# Fitting a nanobody to the surface of RutF

A protein surface that mixes small nonpolar groups, charged side chains and exposed backbone poses a chemical problem. A binder gains by covering the nonpolar parts, but pays for each polar group it takes away from water without supplying a new partner. The site here is such a surface, on the FMN reductase (NADH) RutF from Ancylobacter novellus.

Target sequence: MARSAPLDETNSGAAKAPAISREQYRDAMARLGAAVTIVTTDGPGGRAGFTASAVCSVTDSPPTLLVCLNKSSSAAHAVHANGVVCVNTLAAGHEALSNLFGGRTPPEERFAAGQWHTSATGAPILVGAVVAFDCRIVKTVEVGTHDVLFCEVVGLAEGGGREGLIYFSRRYHAVAGTPEG

Starting nanobody: EVQLLESGGGEVQPGGSLRLSCAASGFTAEFYGESWYRQAPGKQREWVSTIHQGGSIVYAESVKGRFTISRDNAKNTLYLQMSSLRAEDTAVYYCAKLTLSRGPSDGRIRRLTYWGQGTLVTVKP

Backbone model:
């Protein structure tokens, strides 16, 4: 039978499938497991940083990673104004610092809790990080509440941290690295 | 050497429009972005918008939907089309080029931002 009338889209009385709630999504993502980082910046927009686990390698040609930045973050204006970030991969022992940069602590107080070098891009590098990726932002894509920052890596620093810090099931976990020979 | 010259500022009524231009001259170091900033009297400089080297664009939330950044590579000119202007948009507007430069004596990469002199935009109350 050929259809001769439009389908009823809103008033049929059919129940829509339940949407994934914010809480359901966050609970599921907490079990994904991710390296914990502190993403930092400095420059014309000032010094800022935030804790992030939404970081992923994109390609090695040229070396590029992505960082997801909440547009409501206190760091968002500085990140965009500076156009550079350093992604500091956290080591065991950095749990308190991670919480400071993930909370509401003022920037001056956050940075005072750690020791920092200045990178080639001007972004703060954490002393003791497992590895730090010094980056320029080459592309930004807005998705809902977040900006996805595509960051070309222009320098690397190794801070001597030996055990990686992972966030899984809303807890920090230390993961042993390769023994030095 | 790089010079950046903003133009197109002036007085406008609320709801009006202006187009700012930023003409660049000279060679620049490799750049990764071009931006507009603004500074209202007595306030800190505020980032407005960036167009990245590859063409992607990001706006500050306060101007999204009202301002459009664009670039004419042939003319080496950056633009900011401003519409639906409000009193709070009153500021000196600066363009900037975001570059990484290799130091002549040590070969180290450093961030270097080039700034224009600014152009005043006044939106009457």
């Amino acid at each position: 039978m050929a259809r001769s009338a439009p389908l009823d889209e809103t008033n049929s009385g059919a129940a829509k499938a339940p949407a994934i709630s914010r809480e359901q999504y966050r609970d599921a993502m907490a079990r994904l497991g991710a390296a914990v980082t502190i993403v930092t910046t400095d420059g014309p927009g000032g010094r800022a940083g935030f804790t992030a686990s939404a970081v992923c390698s994109v390609t090695d040609s040229p070396p590029t990673l992505l960082v997801c930045l909440n547009k409501s973050s206190s760091a968002a204006h500085a990140v965009h104004a500076n156009g550079v970030v350093c992604v500091n991969t956290l080591a065991a022992g950095h749990e308190a610092l991670s919480n400071l940069f993930g909370g509401r602590t003022p920037p001056e107080e956050r940075f005072a809790a750690g020791q920092w070098h200045t990178s080639a891009t001007g972004a703060p590098i954490l002393v003791g990080a497992v590895v730090a990726f010094d980056c320029r932002i080459v592309k930004t894509v807005e998705v809902g509440t977040h900006d996805v920052l595509f960051c070309e890596v222009v320098g690397l620093a190794e801070g001597g941290g030996r055990e990686g810090l992972i966030y899984f099931s809303r807890r920090y976990h230390a993961v042993a690295g390769t023994p030095e020979g | 050497e790089v010079q950046l010259l903003e133009s197109g500022g002036g007085e406008v009524q609320p709801g009006g429009s202006l187009r700012l231009s930023c003409a660049a001259s000279g060679f620049t170091a490799e750049f990764y972005g071009e931006s507009w900033y603004r500074q209202a009297p007595g306030k800190q400089r505020e980032w407005v918008s960036t167009i990245h080297q590859g063409g992607s664009i990001v706006y500050a939330e306060s101007v999204k939907g009202r301002f459009t950044i664009s670039r004419d590579n042939a003319k080496n000119t950056l633009y900011l089309q401003m519409s639906s202007l409000r009193a709070e948009d009153t500021a000196v507007y600066y363009c900037a080029k975001l570059t990484l430069s290799r130091g002549p004596s040590d070969g180290r990469i450093r961030r270097l931002t080039y700034w224009g002199q600014g152009t005043l935009v006044t939106v009457k109350p």

Every structure below, and every gain, loss or tie, is computed rather than measured. Numbering runs sequentially along each chain, with no antibody scheme. Residues belong to the nanobody unless marked as the target's.

## First contacts in the three CDRs

The first variant is I109L, at a CDR3 isoleucine that rests on target A120. It ranks about level with the start and is not kept. Leucine also reaches target V154, with no clear benefit.

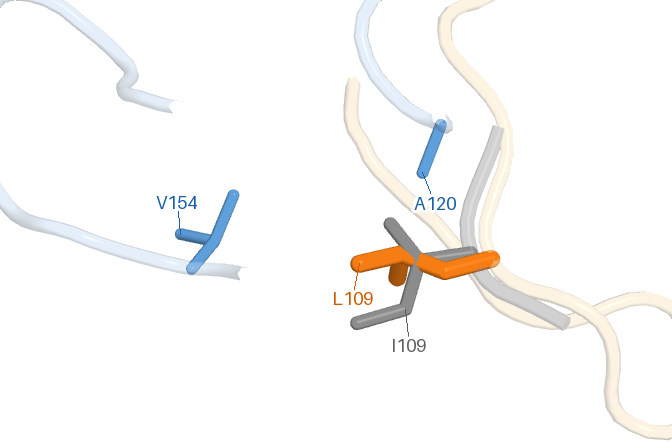
I109L beside target A120 and V154, with the old side chain gray, the new one orange and target residues blue. The close-ups each come from a single predicted structure, whose polar contacts are dashed; the discussion ignores those that don't recur across predictions.

F31Y adds a hydroxyl to a CDR1 ring that has no stable target contact. Predicted affinity is essentially unchanged, so the start stays. Tyrosine finds no steady partner in this setting either.

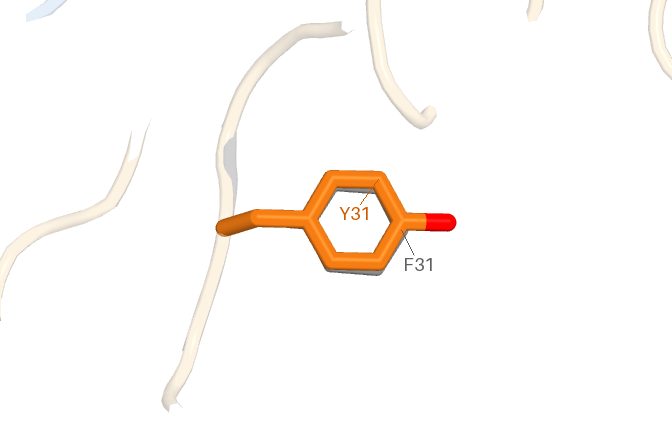
F31Y, with no target residue near enough to draw.

In CDR2, V58N replaces a valine lying against target H80 and T140. The modelled interaction gets much weaker. Asparagine hydrogen bonds to both residues, but the pose shifts and Y32 leaves target G83 and R136. The new bonds may not repay the cost of stripping water from an amide.

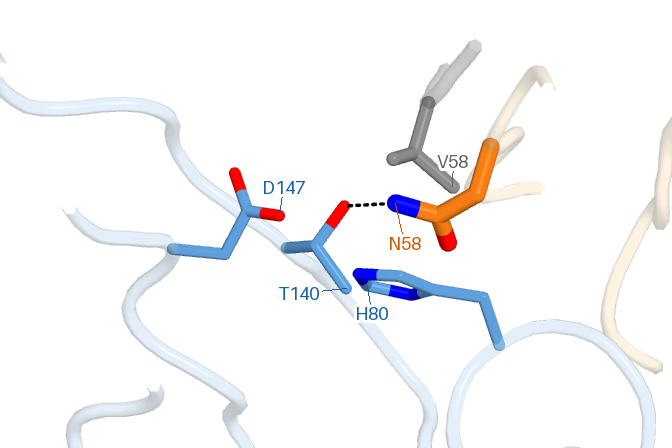
V58N with target H80, T140 and D147.

The next variant combines F31Y, V58F and R111Q. The CDR3 arginine lies on target V84 and T121 and hydrogen bonds to the backbone of target A120 and T121. Predicted affinity decreases. F58 keeps valine's partners and Y31 grazes target R136, while Q111 loses target V84 and the bond to target T121. The shorter side chain is a plausible cause, though it is not isolated here.

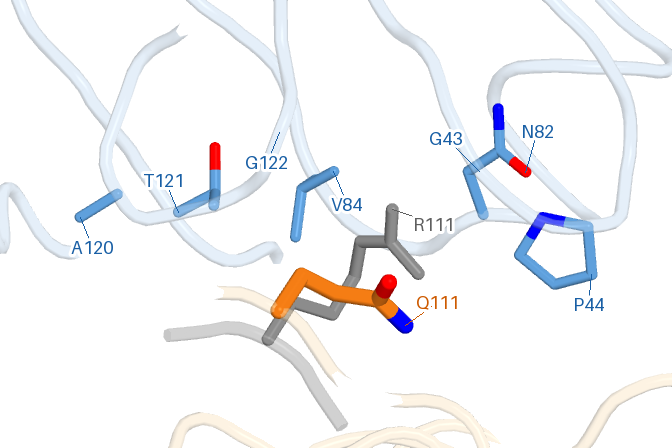
R111Q among target P44, V84, A120 and T121.

V58Q, R110H and R111V change the same valine and arginine, along with R110, which only brushes target A120. This variant ranks far lower, and no reliable binding geometry emerges. A polar residue at 58 and the loss of R111 are both suspects.

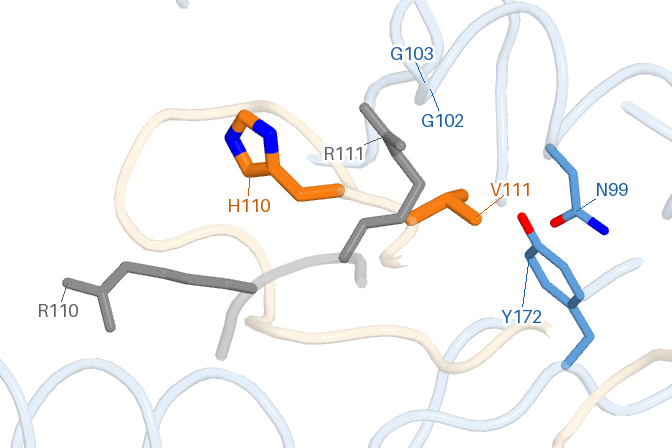
R111V and R110H, with the old binder overlaid on the new pose near target N99, G102, G103 and Y172.

Still working from the start, G54Y, I109M and R110F alter a glycine with no steady contact and the neighbouring residues beside target A120. Predicted affinity is lower. Y54 reaches target V138, but M109 and F110 only skim target A120, V58 loses target T140, and L100 loses target R136. The added contact may not offset the looser packing elsewhere.

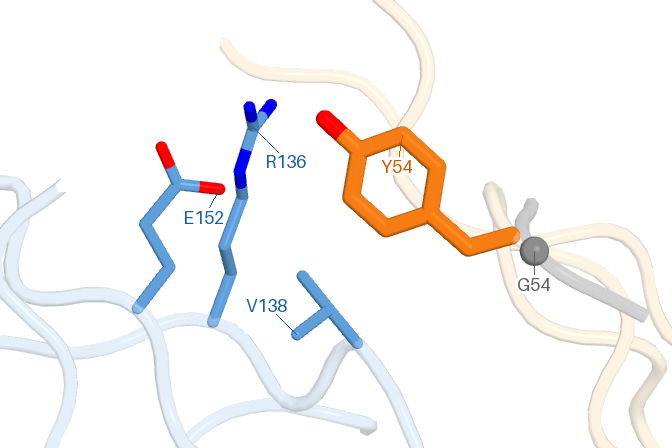
G54Y with target R136, V138 and E152.

F31Y, V58F and I109L come next, changing the free CDR1 ring, the valine on target H80 and T140, and the isoleucine on target A120. The variant ranks slightly higher and becomes the best design so far. F58 keeps both partners, L109 adds target V154, and Y31 grazes target R136. Hydrogen bonds to the backbone also move: Y37 switches from target A81 to G45, and H52 from target I137 to H80. No single substitution can take the credit, but the contrast with F31Y, V58F and R111Q suggests that glutamine was the liability there.

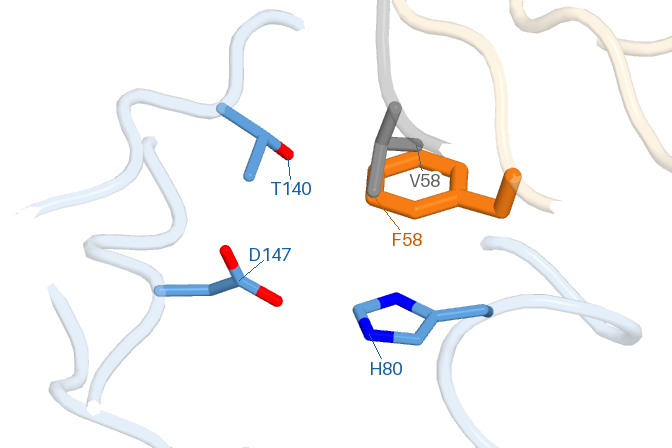
V58F with target H80, T140 and D147.

## CDR2 along the target's helix and strand

On this new background, H52W enlarges a histidine that bonds to the backbone of target H80 and touches target I137. Predicted affinity decreases. Tryptophan retains those contacts and adds packing on target H80 and G83, but Y37 loses its bond to target G45, and L109 leaves target V154. Accommodating the larger ring probably disturbs the fit elsewhere.

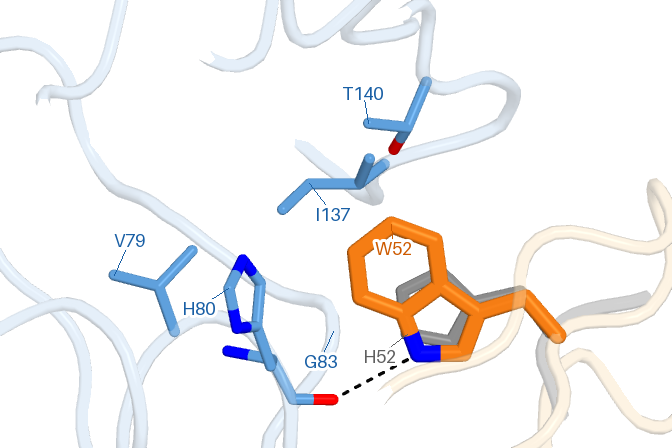
H52W among target H80, G83, I137 and T140.

S56N, I57T and T113V arrive together. S56 bonds to the backbone of target T140, I57 has no lasting contact, and T113 in CDR3 just reaches target P44. The modelled interaction gets stronger, and all three are carried forward. N56 keeps the bond and also packs against target T140, while V113 settles on target P44. Exchanging a hydroxyl for a methyl should suit a proline ring, although the individual contributions are unresolved.

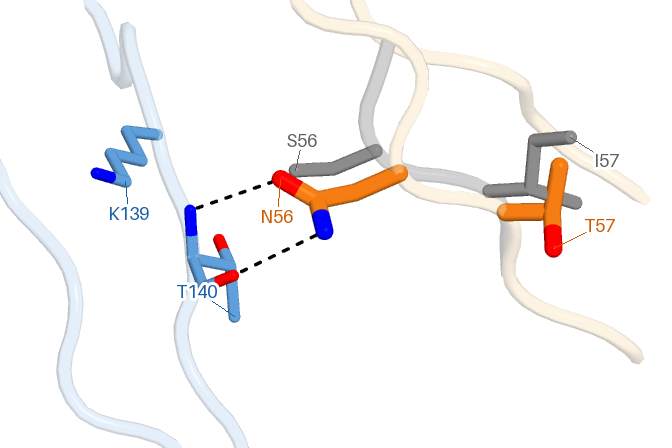
S56N and I57T beside target K139 and T140.

H52Y, L109Q and R111L affect the histidine by target H80 and I137, the leucine on target A120 and V154, and the arginine, which now bonds to the backbone of target D42, A120 and T121. Predicted affinity is far lower, with no dependable pose. Extra bulk at 52, polarity at 109 and the loss of arginine's hydrogen bond donors could each contribute.

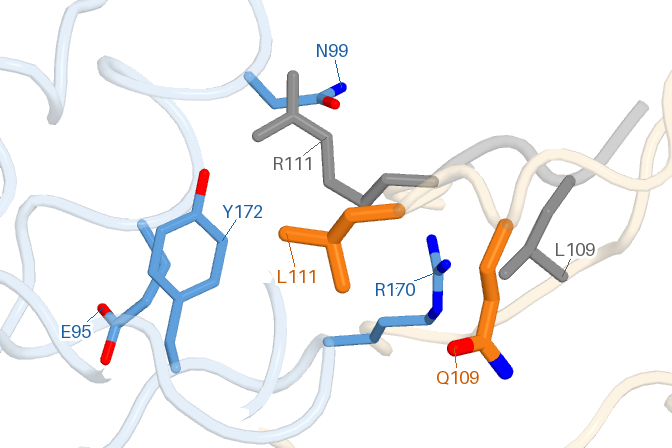
R111L and L109Q, with the old binder overlaid on the new pose near target E95, N99, R170 and Y172.

## CDR3 and the target loops around P44 and T121

In the variant L98R, T99V and R108K, only the leucine starts with a steady contact, against target P44. It ranks far below the best design so far, and the nanobody cannot be placed with confidence. Putting a charge against proline is a possible cause, but there are no trustworthy contacts to confirm it.

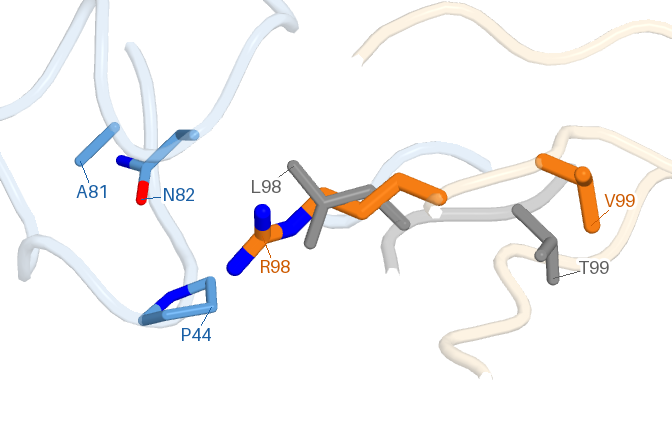
L98R and T99V with target P44, A81 and N82.

T50E, F58H and R111Y replace a threonine grazing target H80 and A81, the phenylalanine on target H80 and T140, and the backbone-binding arginine. Predicted affinity decreases sharply, and the pose is again uncertain. The patch facing target H80 becomes more polar just as R111 is lost, and either change might be responsible.

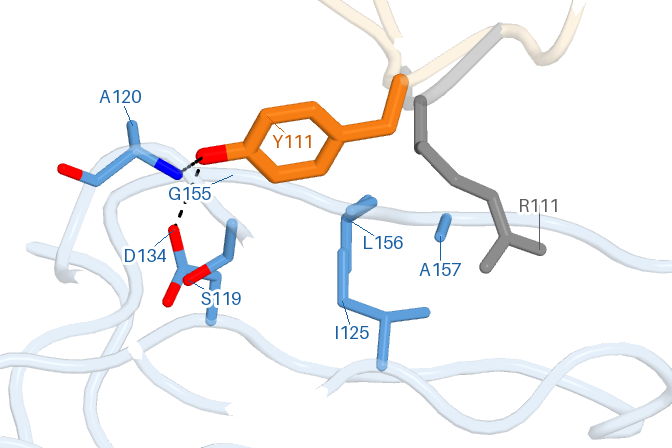
R111Y, with the old binder overlaid on the new pose near target S119, A120, I125 and L156.

R111M changes only the arginine that links target D42, A120 and T121. The modelled interaction gets weaker. Methionine packs against target V84 and T121 and preserves the main-chain bond to target A120, but the bonds to target D42 and T121 disappear. A long nonpolar chain apparently cannot replace a guanidinium group that donates hydrogen bonds to backbone carbonyls.

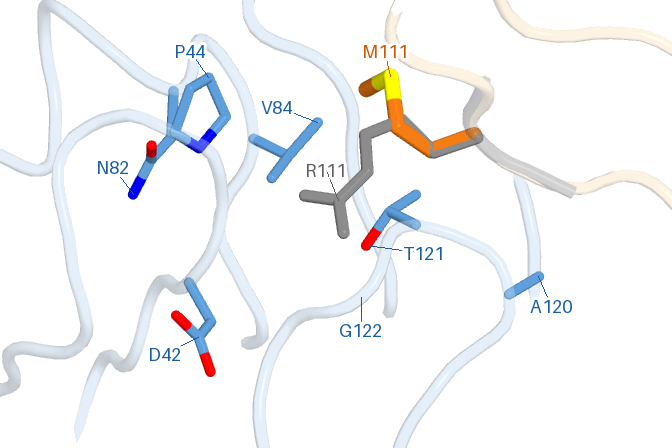
R111M among target D42, V84, A120 and T121.

## CDR1 and the surrounding contacts

G33V adds a side chain at a CDR1 position with no stable target contact. Predicted affinity increases, making this the best design so far. V33 packs against target N82, and Y31 now lies on target R136 and bonds to the backbone of target G83 and I137. In exchange, Y32 leaves target G83 and V84, and W47 leaves target H80. Valine probably helps both through its own contact and by favouring a loop shape that engages Y31.

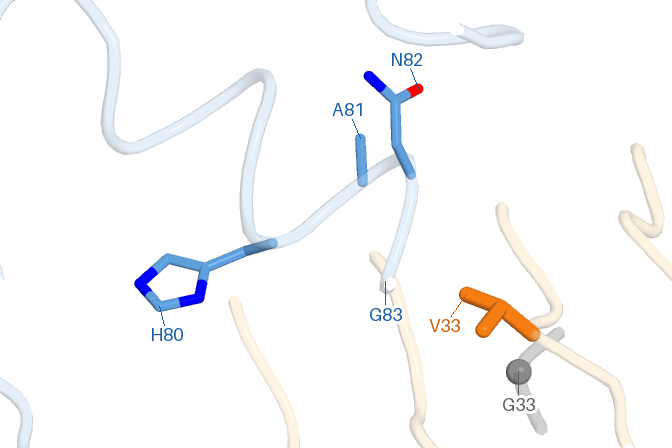
G33V with target H80, A81, N82 and G83.

Y59S removes a CDR2 ring that only brushes target H77. The ranking hardly moves, and tyrosine is retained. Serine makes the same marginal contact, suggesting that the ring contributes little to the interface.

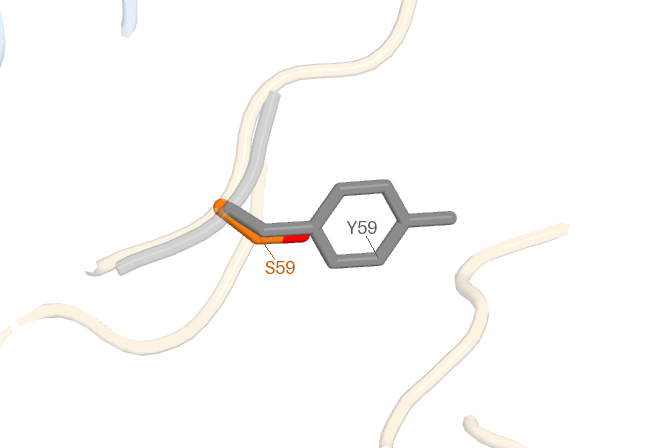
Y59S, with no target residue close enough to show.

In CDR3, L100Y replaces a leucine resting on target T121 and R136. The variant ranks lower. Tyrosine adds contact with target V84 and a bond to the backbone of target T121, while L109 loses target A120. Crowding is possible, but the contacts do not clearly explain the result.

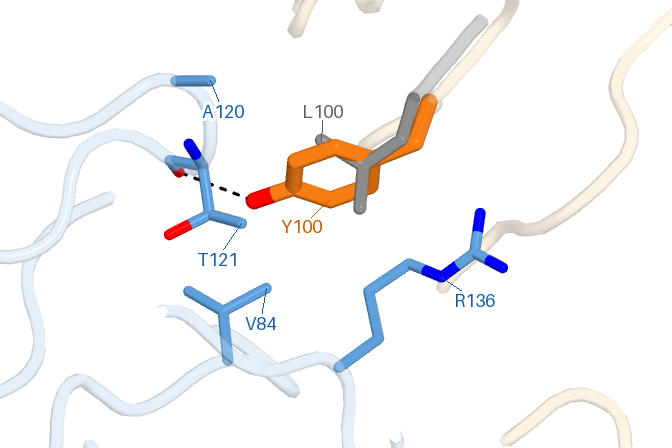
L100Y among target V84, A120, T121 and R136.

E30Y, Y31W and H52M change the glutamate that forms a salt bridge with target R136, the tyrosine bonded to target G83 and I137, and the histidine bonded to target H80. Predicted affinity is lower. Neither Y30 nor W31 holds a steady contact, and M52 packs against target H80 and I137 without the hydrogen bond. The lost polar interactions probably matter, though their shares cannot be separated.

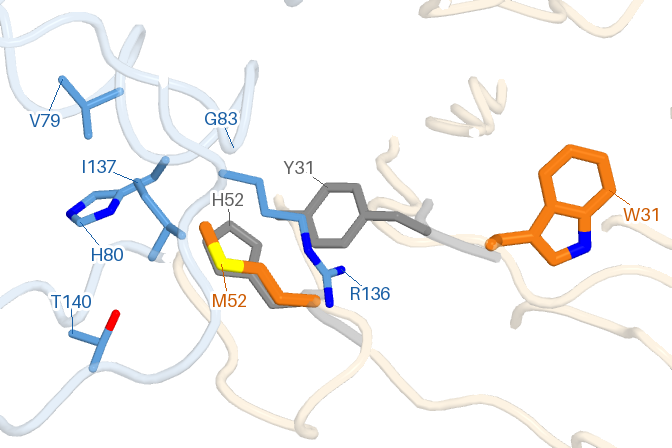
H52M and Y31W with target H80, G83, R136 and I137.

N56S, L98A and R102Y alter the asparagine on target T140, a leucine now only grazing target P44, N82 and V84, and an arginine just within reach of target V154. Predicted affinity stays about the same, so none is adopted. S56 keeps the backbone bond, A98 touches target P44, and Y102 remains peripheral. These positions seem tolerant, although opposing effects could cancel.

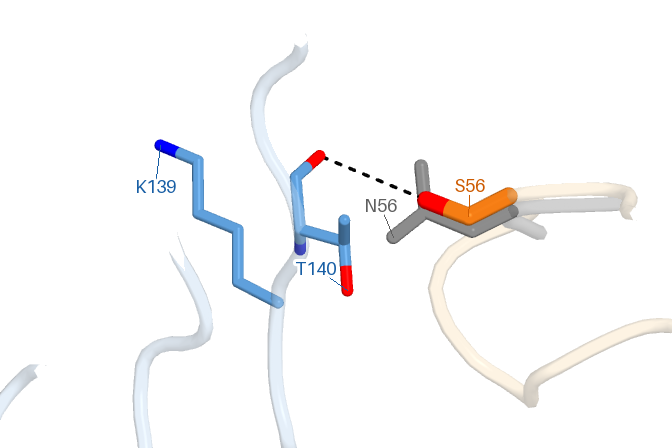
N56S beside target K139 and T140.

## The interface as a whole

The best design overall is the one produced by G33V, which also carries F31Y, S56N, I57T, V58F, I109L and T113V. It ranks far higher than the start, and its interface is predicted with confidence.

Final sequence: EVQLLESGGGEVQPGGSLRLSCAASGFTAEYYVESWYRQAPGKQREWVSTIHQGGNTFYAESVKGRFTISRDNAKNTLYLQMSSLRAEDTAVYYCAKLTLSRGPSDGRLRRLVYWGQGTLVTVKP

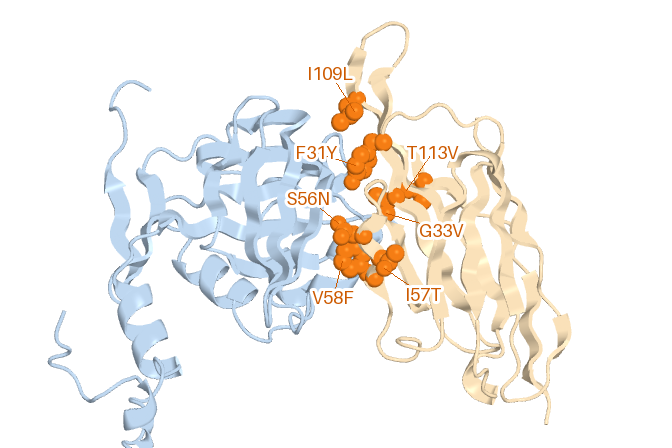
The final complex, with the target pale blue, the binder pale orange and side chains that differ from the start as orange spheres.

The predictions favour a binder that hydrogen bonds to this target's exposed backbone. Arginine at 111, reaching target D42 and T121, has the most direct support, and every variant that replaces it ranks lower. Histidine at 52 serves target H80, a small polar residue at 56 serves target T140, and framework Y37 serves target P44 and G45. Tyrosine at 31 engages target G83 and I137 once valine occupies 33, while E30 pairs with the charge of target R136.

Around these bonds, the predictions favour nonpolar side chains: phenylalanine at 58 against target H80 and T140, leucine at 100 against target T121 and R136, leucine at 109 against target A120 and V154, and V113 with W115 against target P44.

They argue against polar residues at 58 and larger rings at 52 or 100. Charges at 50 or 98 also look risky, though they appear only alongside other substitutions. Several variants gain contacts locally and still rank lower, so judge each substitution by what happens across the whole modelled interface.